A lysine on an exposed helix of dynein light chain stood at the centre of this site, with an arginine and a glutamate on one side and a shallow, partly hydrophobic groove on the other. The binder was a nanobody of 114 residues. Every structure and every judgement of binding here came from prediction, and none was measured.

The target sequence: MVADNADMKAAIKSVDMAEAMQEDAVAVARKAMEDFHIEKDIAQHIKKEFDGKYGSTWHCIVGRNFGSFVTHETKHFIYFYLGHVAILLFKTQ

The starting nanobody: QVQLVESGGGLVQVGGSLRLSCVVSGSEVSLWIIGWYRQAPGKRREMVADIFFTSTITYAGSVKGRFTISRDNAKKTSYLQMNNVKPEDTGVYYCRLLSLYVYWGQGTQVTVSS

Folding the sequences together gives this model.
């Protein structure tokens, strides 16, 4: 790709999270995808930003066409797309 | 609804200073990932400075040491202090807020004259 577009459309697919936190998740993910190109690095950045703001312990998976089933802390789960990239973000403990 | 309004642009002489402001209204976001971008005639819009919500700041190399970005969360305002301006700093300056959507202001013109 010649350039990634920071304006990629967000599509929230499954969520148990306060609206302000959902907006933070999407915003951090937009910035991470702008600054990093490897899915692991994107995931690491999102996780670190959320640990810093909302406390430990967050987990993040970034990729395409994956299934997932996780146990998460109530009100601390989001699964969304930015363009064609899927992002799973949730907190445990 | 979220709106961003830039102000403070204008004519400034080479080596001078100018302070831009971006007021964010209608936002209830708890995270302020806000930045400044500029576009010179015939060129692509480029990042000037960004603030992450953990307060990490990134500058474009061409402005580092001359420009300073700041954020006043109580006033919902971001500032760009432009010092020692150069002709290549001429352009339209936009603020950007990242959230569920990407929000842009209308832009404010900065013109550096010799």
């Amino acid at each position: 790709m010649v350039a990634d577009n920071a304006d990629m459309k967000a599509a929230i697919k499954s969520v148990d999270m306060a609206e302000a936190m959902q907006e933070d998740a999407v915003a951090v993910a937009r910035k991470a995808m702008e600054d990093f190109h490897i899915e692991k690095d994107i995931a690491q950045h999102i996780k670190k930003e959320f640990d810093g703001k909302y406390g430990s312990t967050w987990h993040c998976i970034v990729g395409r066409n994956f299934g997932s089933f996780v146990t998460h802390e109530t009100k601390h789960f989001i699964y969304f797309y930015l363009g064609h990239v899927a992002i799973l973000l949730f907190k445990t403990q | 609804q979220v709106q961003l309004v830039e102000s403070g642009g204008g004519l400034v002489q080479v080596g001078g200073s100018l302070r831009l402001s971006c007021v964010v209204s209608g936002s209830e976001v708890s995270l302020w990932i806000i930045g400044w971008y500029r576009q010179a005639p015939g060129k692509r819009r480029e990042m000037v400075a960004d603030i992450f919500f953990t307060s990490t700041i990134t500058y474009a190399g061409s402005v580092k040491g001359r420009f300073t970005i700041s954020r006043d969360n109580a006033k919902k305002t971001s500032y760009l202090q432009m010092n020692n301006v150069k002709p290549e700093d001429t352009g339209v300056y936009y603020c950007r807020l990242l959230s569920l959507y990407v929000y842009w202001g209308q832009g404010t013109q900065v013109t550096v004259s010799s």

Numbering runs sequentially along each chain, without an antibody scheme. That lysine, the target's K31, formed a salt bridge with the binder's D50, while the target's E34 paired with the binder's R96. CDR3 lay along the target's R30, and CDR2 reached E49 on a second helix. Each mutant was compared with the incumbent, the best design up to that point.

V102→D, in CDR3, made the predicted affinity far lower. The valine had packed against the target's R30, and the mutant could not be placed on the target with confidence. An aspartate might seem a natural partner for arginine, but the nonpolar contact was probably worth more.

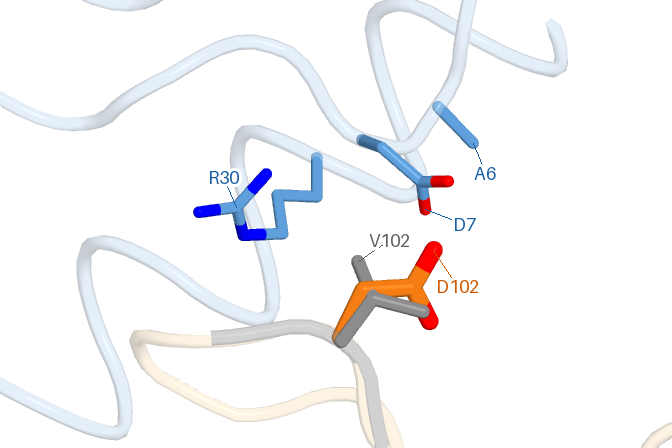
V102→D laid onto the earlier design's pose near the target's A6, D7 and R30, with the old side chain gray, the new one orange and target residues blue. Here and below, any dashes link polar atoms that lie close in one sampled model; the text follows the consensus of the predictions, so the two can differ.

Y101→S, next door, left the predicted affinity about the same. Tyrosine and serine alike only grazed the target's R30, so the ring seemed to contribute little. The binder's L100 picked up a contact with the target's E23, but the starting design remained the incumbent.

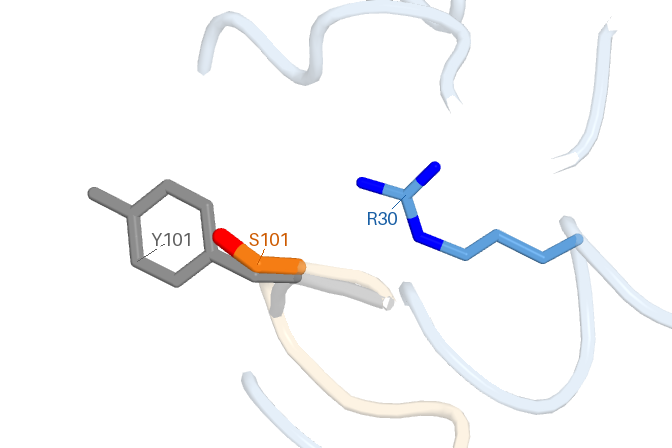
Y101→S beside the target's R30.

With T54→H in CDR2 and L98→M in CDR3, predicted affinity was lower. Methionine kept the leucine's packing on the target's R30 and K31. Histidine gave up the threonine's hydrogen bond to the target's E49, resting instead on G52 and K53 and bonding to the backbone of the latter. The lost bond was a plausible cause, though neither substitution was isolated.

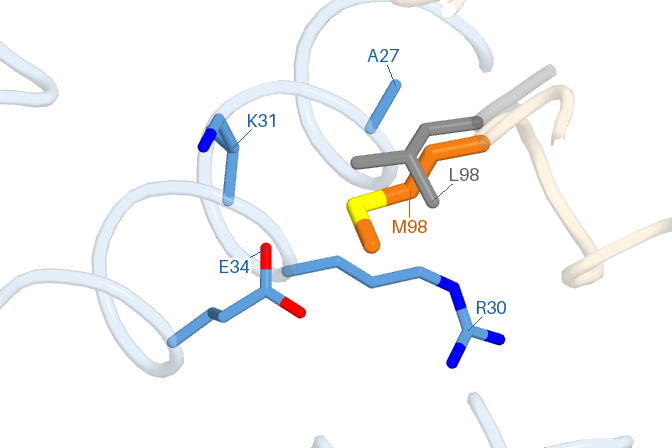
L98→M with the target's A27, R30, K31 and E34.

F53→L, in CDR2, gave a higher predicted affinity. The phenylalanine had packed against the target's V28, E49 and K53. Leucine kept those contacts, added D24 and F50, and hydrogen-bonded through its backbone to E49, against which the binder's T54 now also packed. A smaller, branched side chain apparently settled better between the helices, and this mutant became the incumbent.

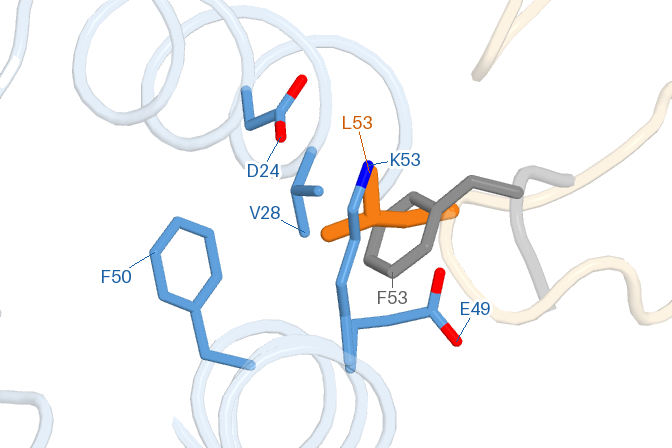
F53→L among the target's D24, V28, E49, F50 and K53.

Pairing W32→Y in CDR1 with T54→K sent the predicted affinity far lower. No reliable pose emerged. The tryptophan had only brushed the target's D24, whereas the threonine had bonded to E49 and packed on E49 and G52. That made position 54 the likelier culprit, even though lysine complemented the glutamate's charge.

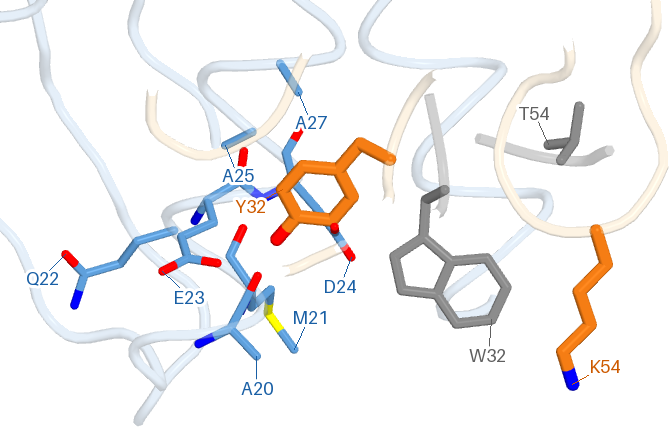
W32→Y and T54→K laid onto the earlier design's pose, with the target's A20 to A25 and A27.

For V102→S, the predicted affinity was much lower. Serine left the target's R30 and made hydrogen bonds to D4 and D7 near the amino terminus. Meanwhile the binder's L98 lost its packing on the target's A27, and S99 lost its backbone bond to R30. The new polar contacts seemed a poor exchange for a well-seated CDR3.

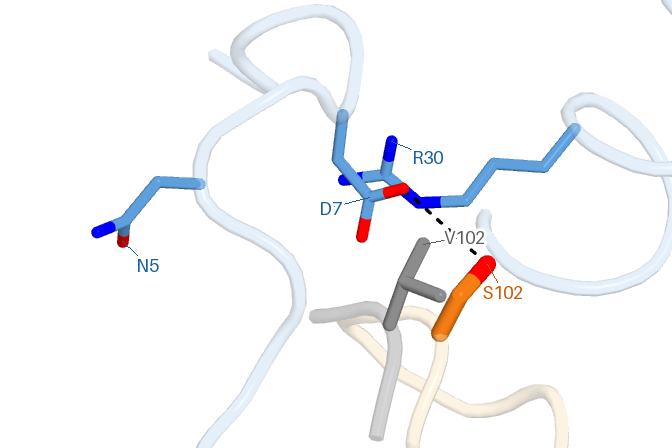
V102→S with the target's N5, D7 and R30.

I33→V in CDR1, together with S99→N in CDR3, yielded a far lower predicted affinity. The shorter valine still touched the target's A27 but no longer reached V28. Asparagine preserved the backbone bond to the target's R30 and added packing on E23. These modest changes did not explain so large a drop.

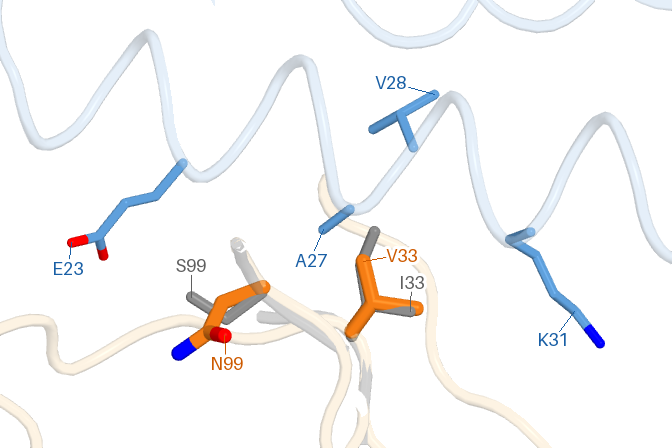
I33→V and S99→N with the target's E23, A27, V28 and K31.

T54→S on its own lowered the predicted affinity. Serine still hydrogen-bonded to the target's E49, through both side chain and backbone, but the packing on E49 and G52 was gone. The two residues differ by one methyl group, which suggested that this position needed threonine's nonpolar bulk as well as its hydroxyl.

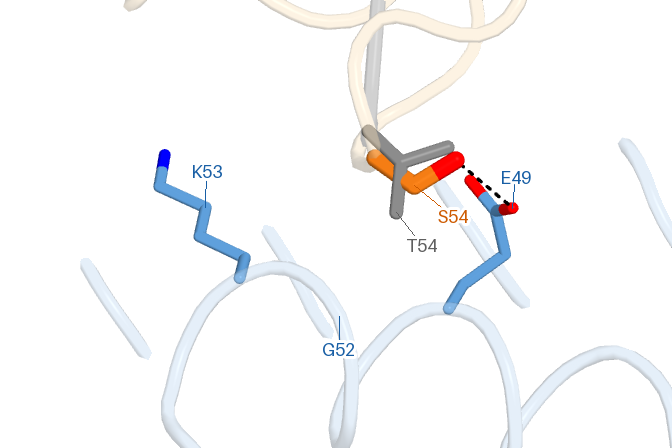
T54→S beside the target's E49, G52 and K53.

A mutant combining V29→F and W32→S in CDR1 with F52→L in CDR2 had a higher predicted affinity. The valine had made no consistent contact, whereas phenylalanine packed on the target's E23. Serine packed against the target's D24 and hydrogen-bonded to it, where tryptophan had merely skimmed it. Leucine retained the target's K31 and E49 but let go of H45. Closer engagement of the acidic patch by CDR1 may have been responsible, although the credit could not be divided. All three substitutions entered the incumbent.

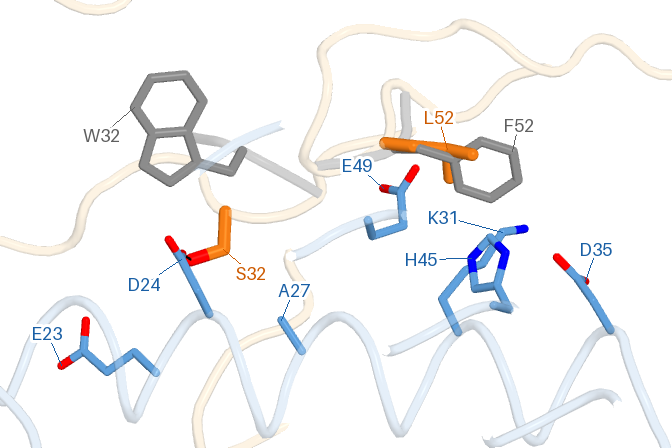
W32→S and F52→L with the target's E23, D24, K31, H45 and E49.

After R96→H and L98→Y, both in CDR3, the predicted affinity was far lower. Tyrosine kept the leucine's contacts with the target's A27, R30 and K31, and even added packing and a hydrogen bond at E34. Histidine, shorter than arginine and mostly neutral, lost the salt bridge to E34 and made no lasting contact. The binder's F29 also came off the target's E23. The salt bridge probably mattered, despite holding the arginine near the like charge of the target's K31.

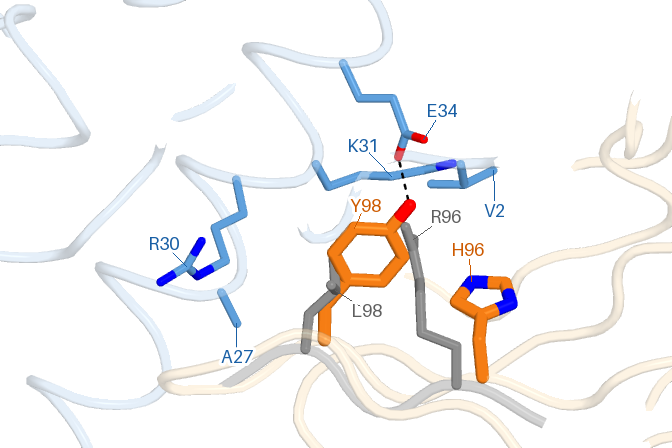
R96→H and L98→Y with the target's A27, R30, K31 and E34.

V102→S, tried again in this newer background, once more gave a much lower predicted affinity. Serine traded packing on the target's R30 for hydrogen bonds to D7, the binder's S99 again lost its backbone bond to R30, and F29 lost its contact with the target's E23. The repetition supported the idea that valine helped hold the loop against the helix.

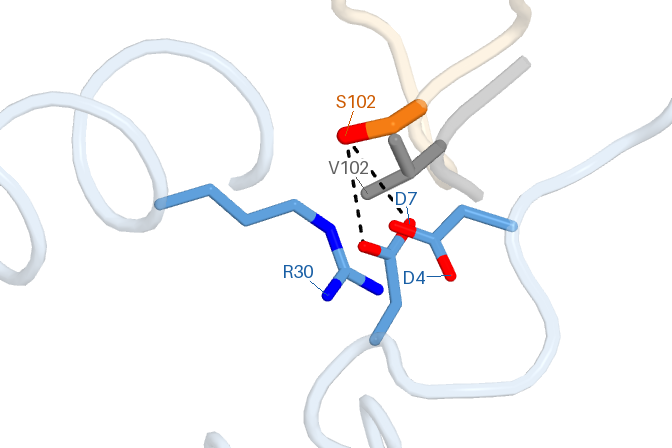
V102→S with the target's D4, D7 and R30.

S32→L with T54→S came out lower in predicted affinity. Leucine, having no hydroxyl, forfeited the bond to the target's D24 and packed on K53 instead. Serine at 54 again kept its bonds to the target's E49 while shedding the packing on E49 and G52. Since T54→S had already been costly alone, the leucine's share was unclear.

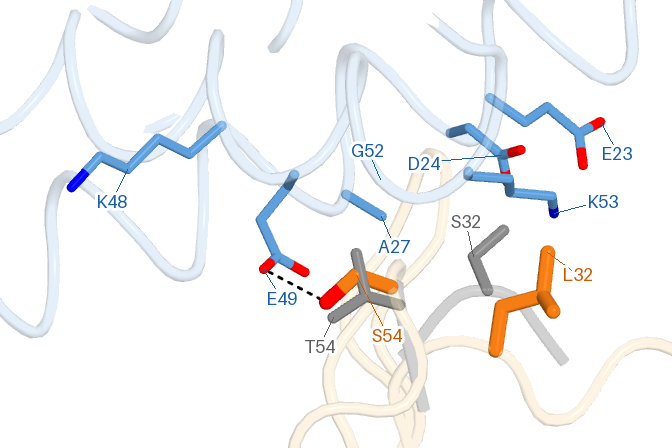
S32→L and T54→S with the target's E23, D24, E49, G52 and K53.

When I33→K was joined to L98→I, predicted affinity fell far lower, and no trustworthy pose was found. The binder's I33 had covered the target's A27, V28 and K31, and L98 had covered A27, R30 and K31. A lysine at 33 would put a positive charge on a nonpolar patch beside the target's own lysine, making it the more suspect substitution.

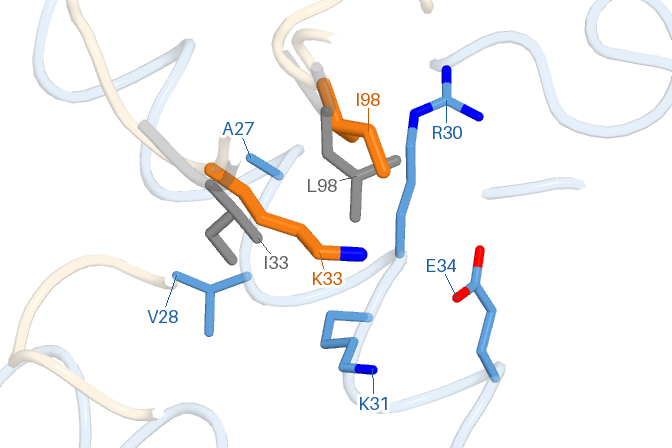
I33→K and L98→I with the target's A27, V28, R30, K31 and E34.

E28→I and I33→V, both in CDR1, produced a higher predicted affinity. The glutamate had made no stable contact, and isoleucine only just reached the target's E23. Valine held the target's A27 and K31 but lost V28, while the binder's V102 gained packing on the target's A6. Removing a negative charge near the acidic patch may have helped, but the contacts did not settle it. Both substitutions joined the incumbent, so valine at 33 was at least tolerated here, despite its part in an earlier loss.

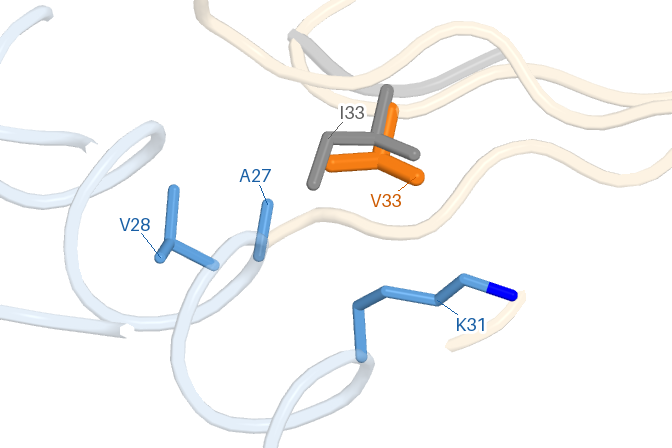
I33→V with the target's A27, V28 and K31.

The combination of D50→T, L53→Y and L98→H left the predicted affinity far lower. The mutant had no convincing pose. It removed the salt bridge to the target's K31, returned an aromatic ring to the groove where leucine had done better than phenylalanine, and set a polar ring over the target's A27. Any of these could have contributed.

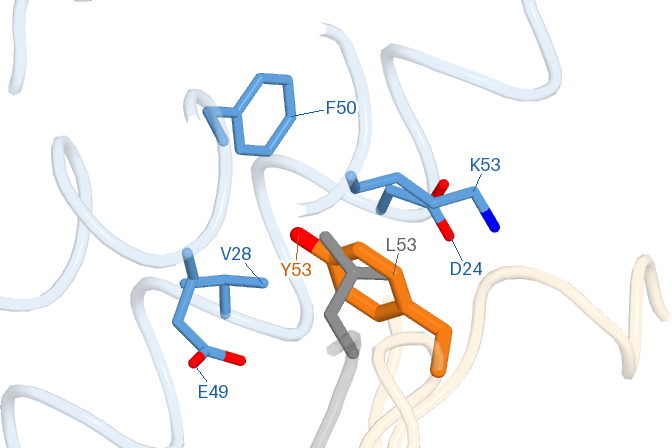
L53→Y laid onto the earlier design's pose among the target's D24, V28, E49, F50 and K53.

With L98→M, Y101→E and V102→N in CDR3, the predicted affinity was lower. Methionine reproduced the leucine's contacts, and glutamate, like tyrosine, scarcely met the target's R30. Asparagine abandoned the target's A6 and R30 for a hydrogen bond to D7. This echoed the serine mutants and pointed toward position 102, though the loss was smaller and the substitution was not isolated.

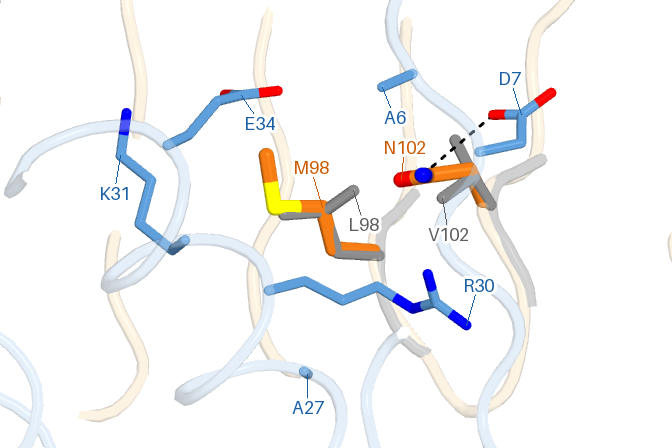
L98→M and V102→N with the target's A6, D7, A27, R30, K31 and E34.

I28→V with L98→I left the predicted affinity essentially unchanged. Valine remained at the fringe of the target's E23, and isoleucine packed on A27, R30 and K31 as leucine had. The binder's D50 lost its packing on K31 and S99 its backbone bond to R30, without evident cost. The incumbent stayed, and this tolerance of isoleucine at 98 strengthened the earlier suspicion of I33→K.

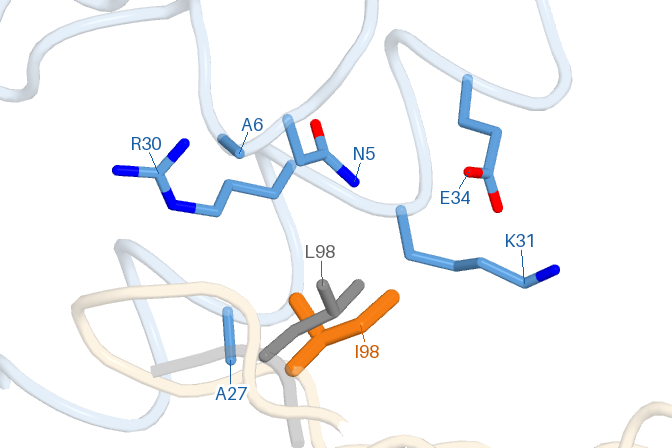
L98→I with the target's A27, R30, K31 and E34 and the nearby N5 and A6.

The best design overall carried E28→I, V29→F, W32→S, I33→V, F52→L and F53→L. Its predicted affinity was far higher than that of the start, and its interface was modelled with confidence.

Its sequence: QVQLVESGGGLVQVGGSLRLSCVVSGSIFSLSVIGWYRQAPGKRREMVADILLTSTITYAGSVKGRFTISRDNAKKTSYLQMNNVKPEDTGVYYCRLLSLYVYWGQGTQVTVSS

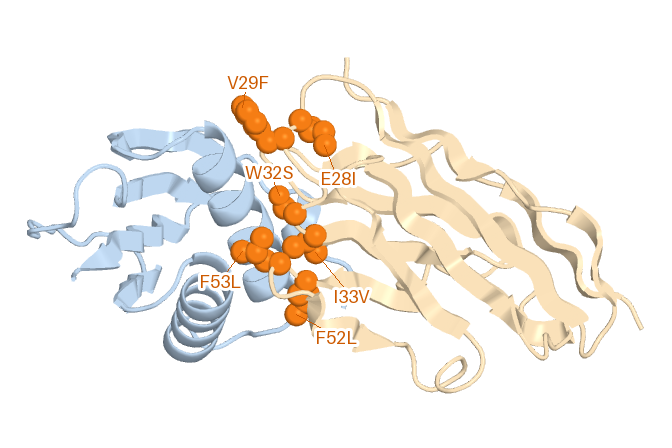
The final complex, with the target pale blue, the binder pale orange and the side chains that differ from the start as orange spheres.

Taken together, the predictions favored nonpolar cover for the target's central helix, with charges paired alongside. Aliphatic side chains at binder positions 33 and 98 suited the target's A27 and the hydrocarbon stems of its basic residues. The binder's D50 and R96 supplied salt bridges to the target's K31 and E34, while the backbones of S99 and L100 bonded to R30. The clearest preferences, each shown by a single substitution, were for leucine at 53 in the groove by the target's V28 and F50, threonine at 54 against E49 and G52, and valine at 102 on R30. In CDR1, phenylalanine at 29, serine at 32 and an uncharged residue at 28 accompanied gains at the acidic patch around the target's E23 and D24, while position 101 appeared permissive.

The predictions argued against polar side chains at 102 and against trimming the threonine at 54. Less directly, they discouraged aromatic rings at 53, lysine at 33 or 54, and removing either salt bridge. A new hydrogen bond was not enough to raise the predicted affinity when it came at the expense of close packing.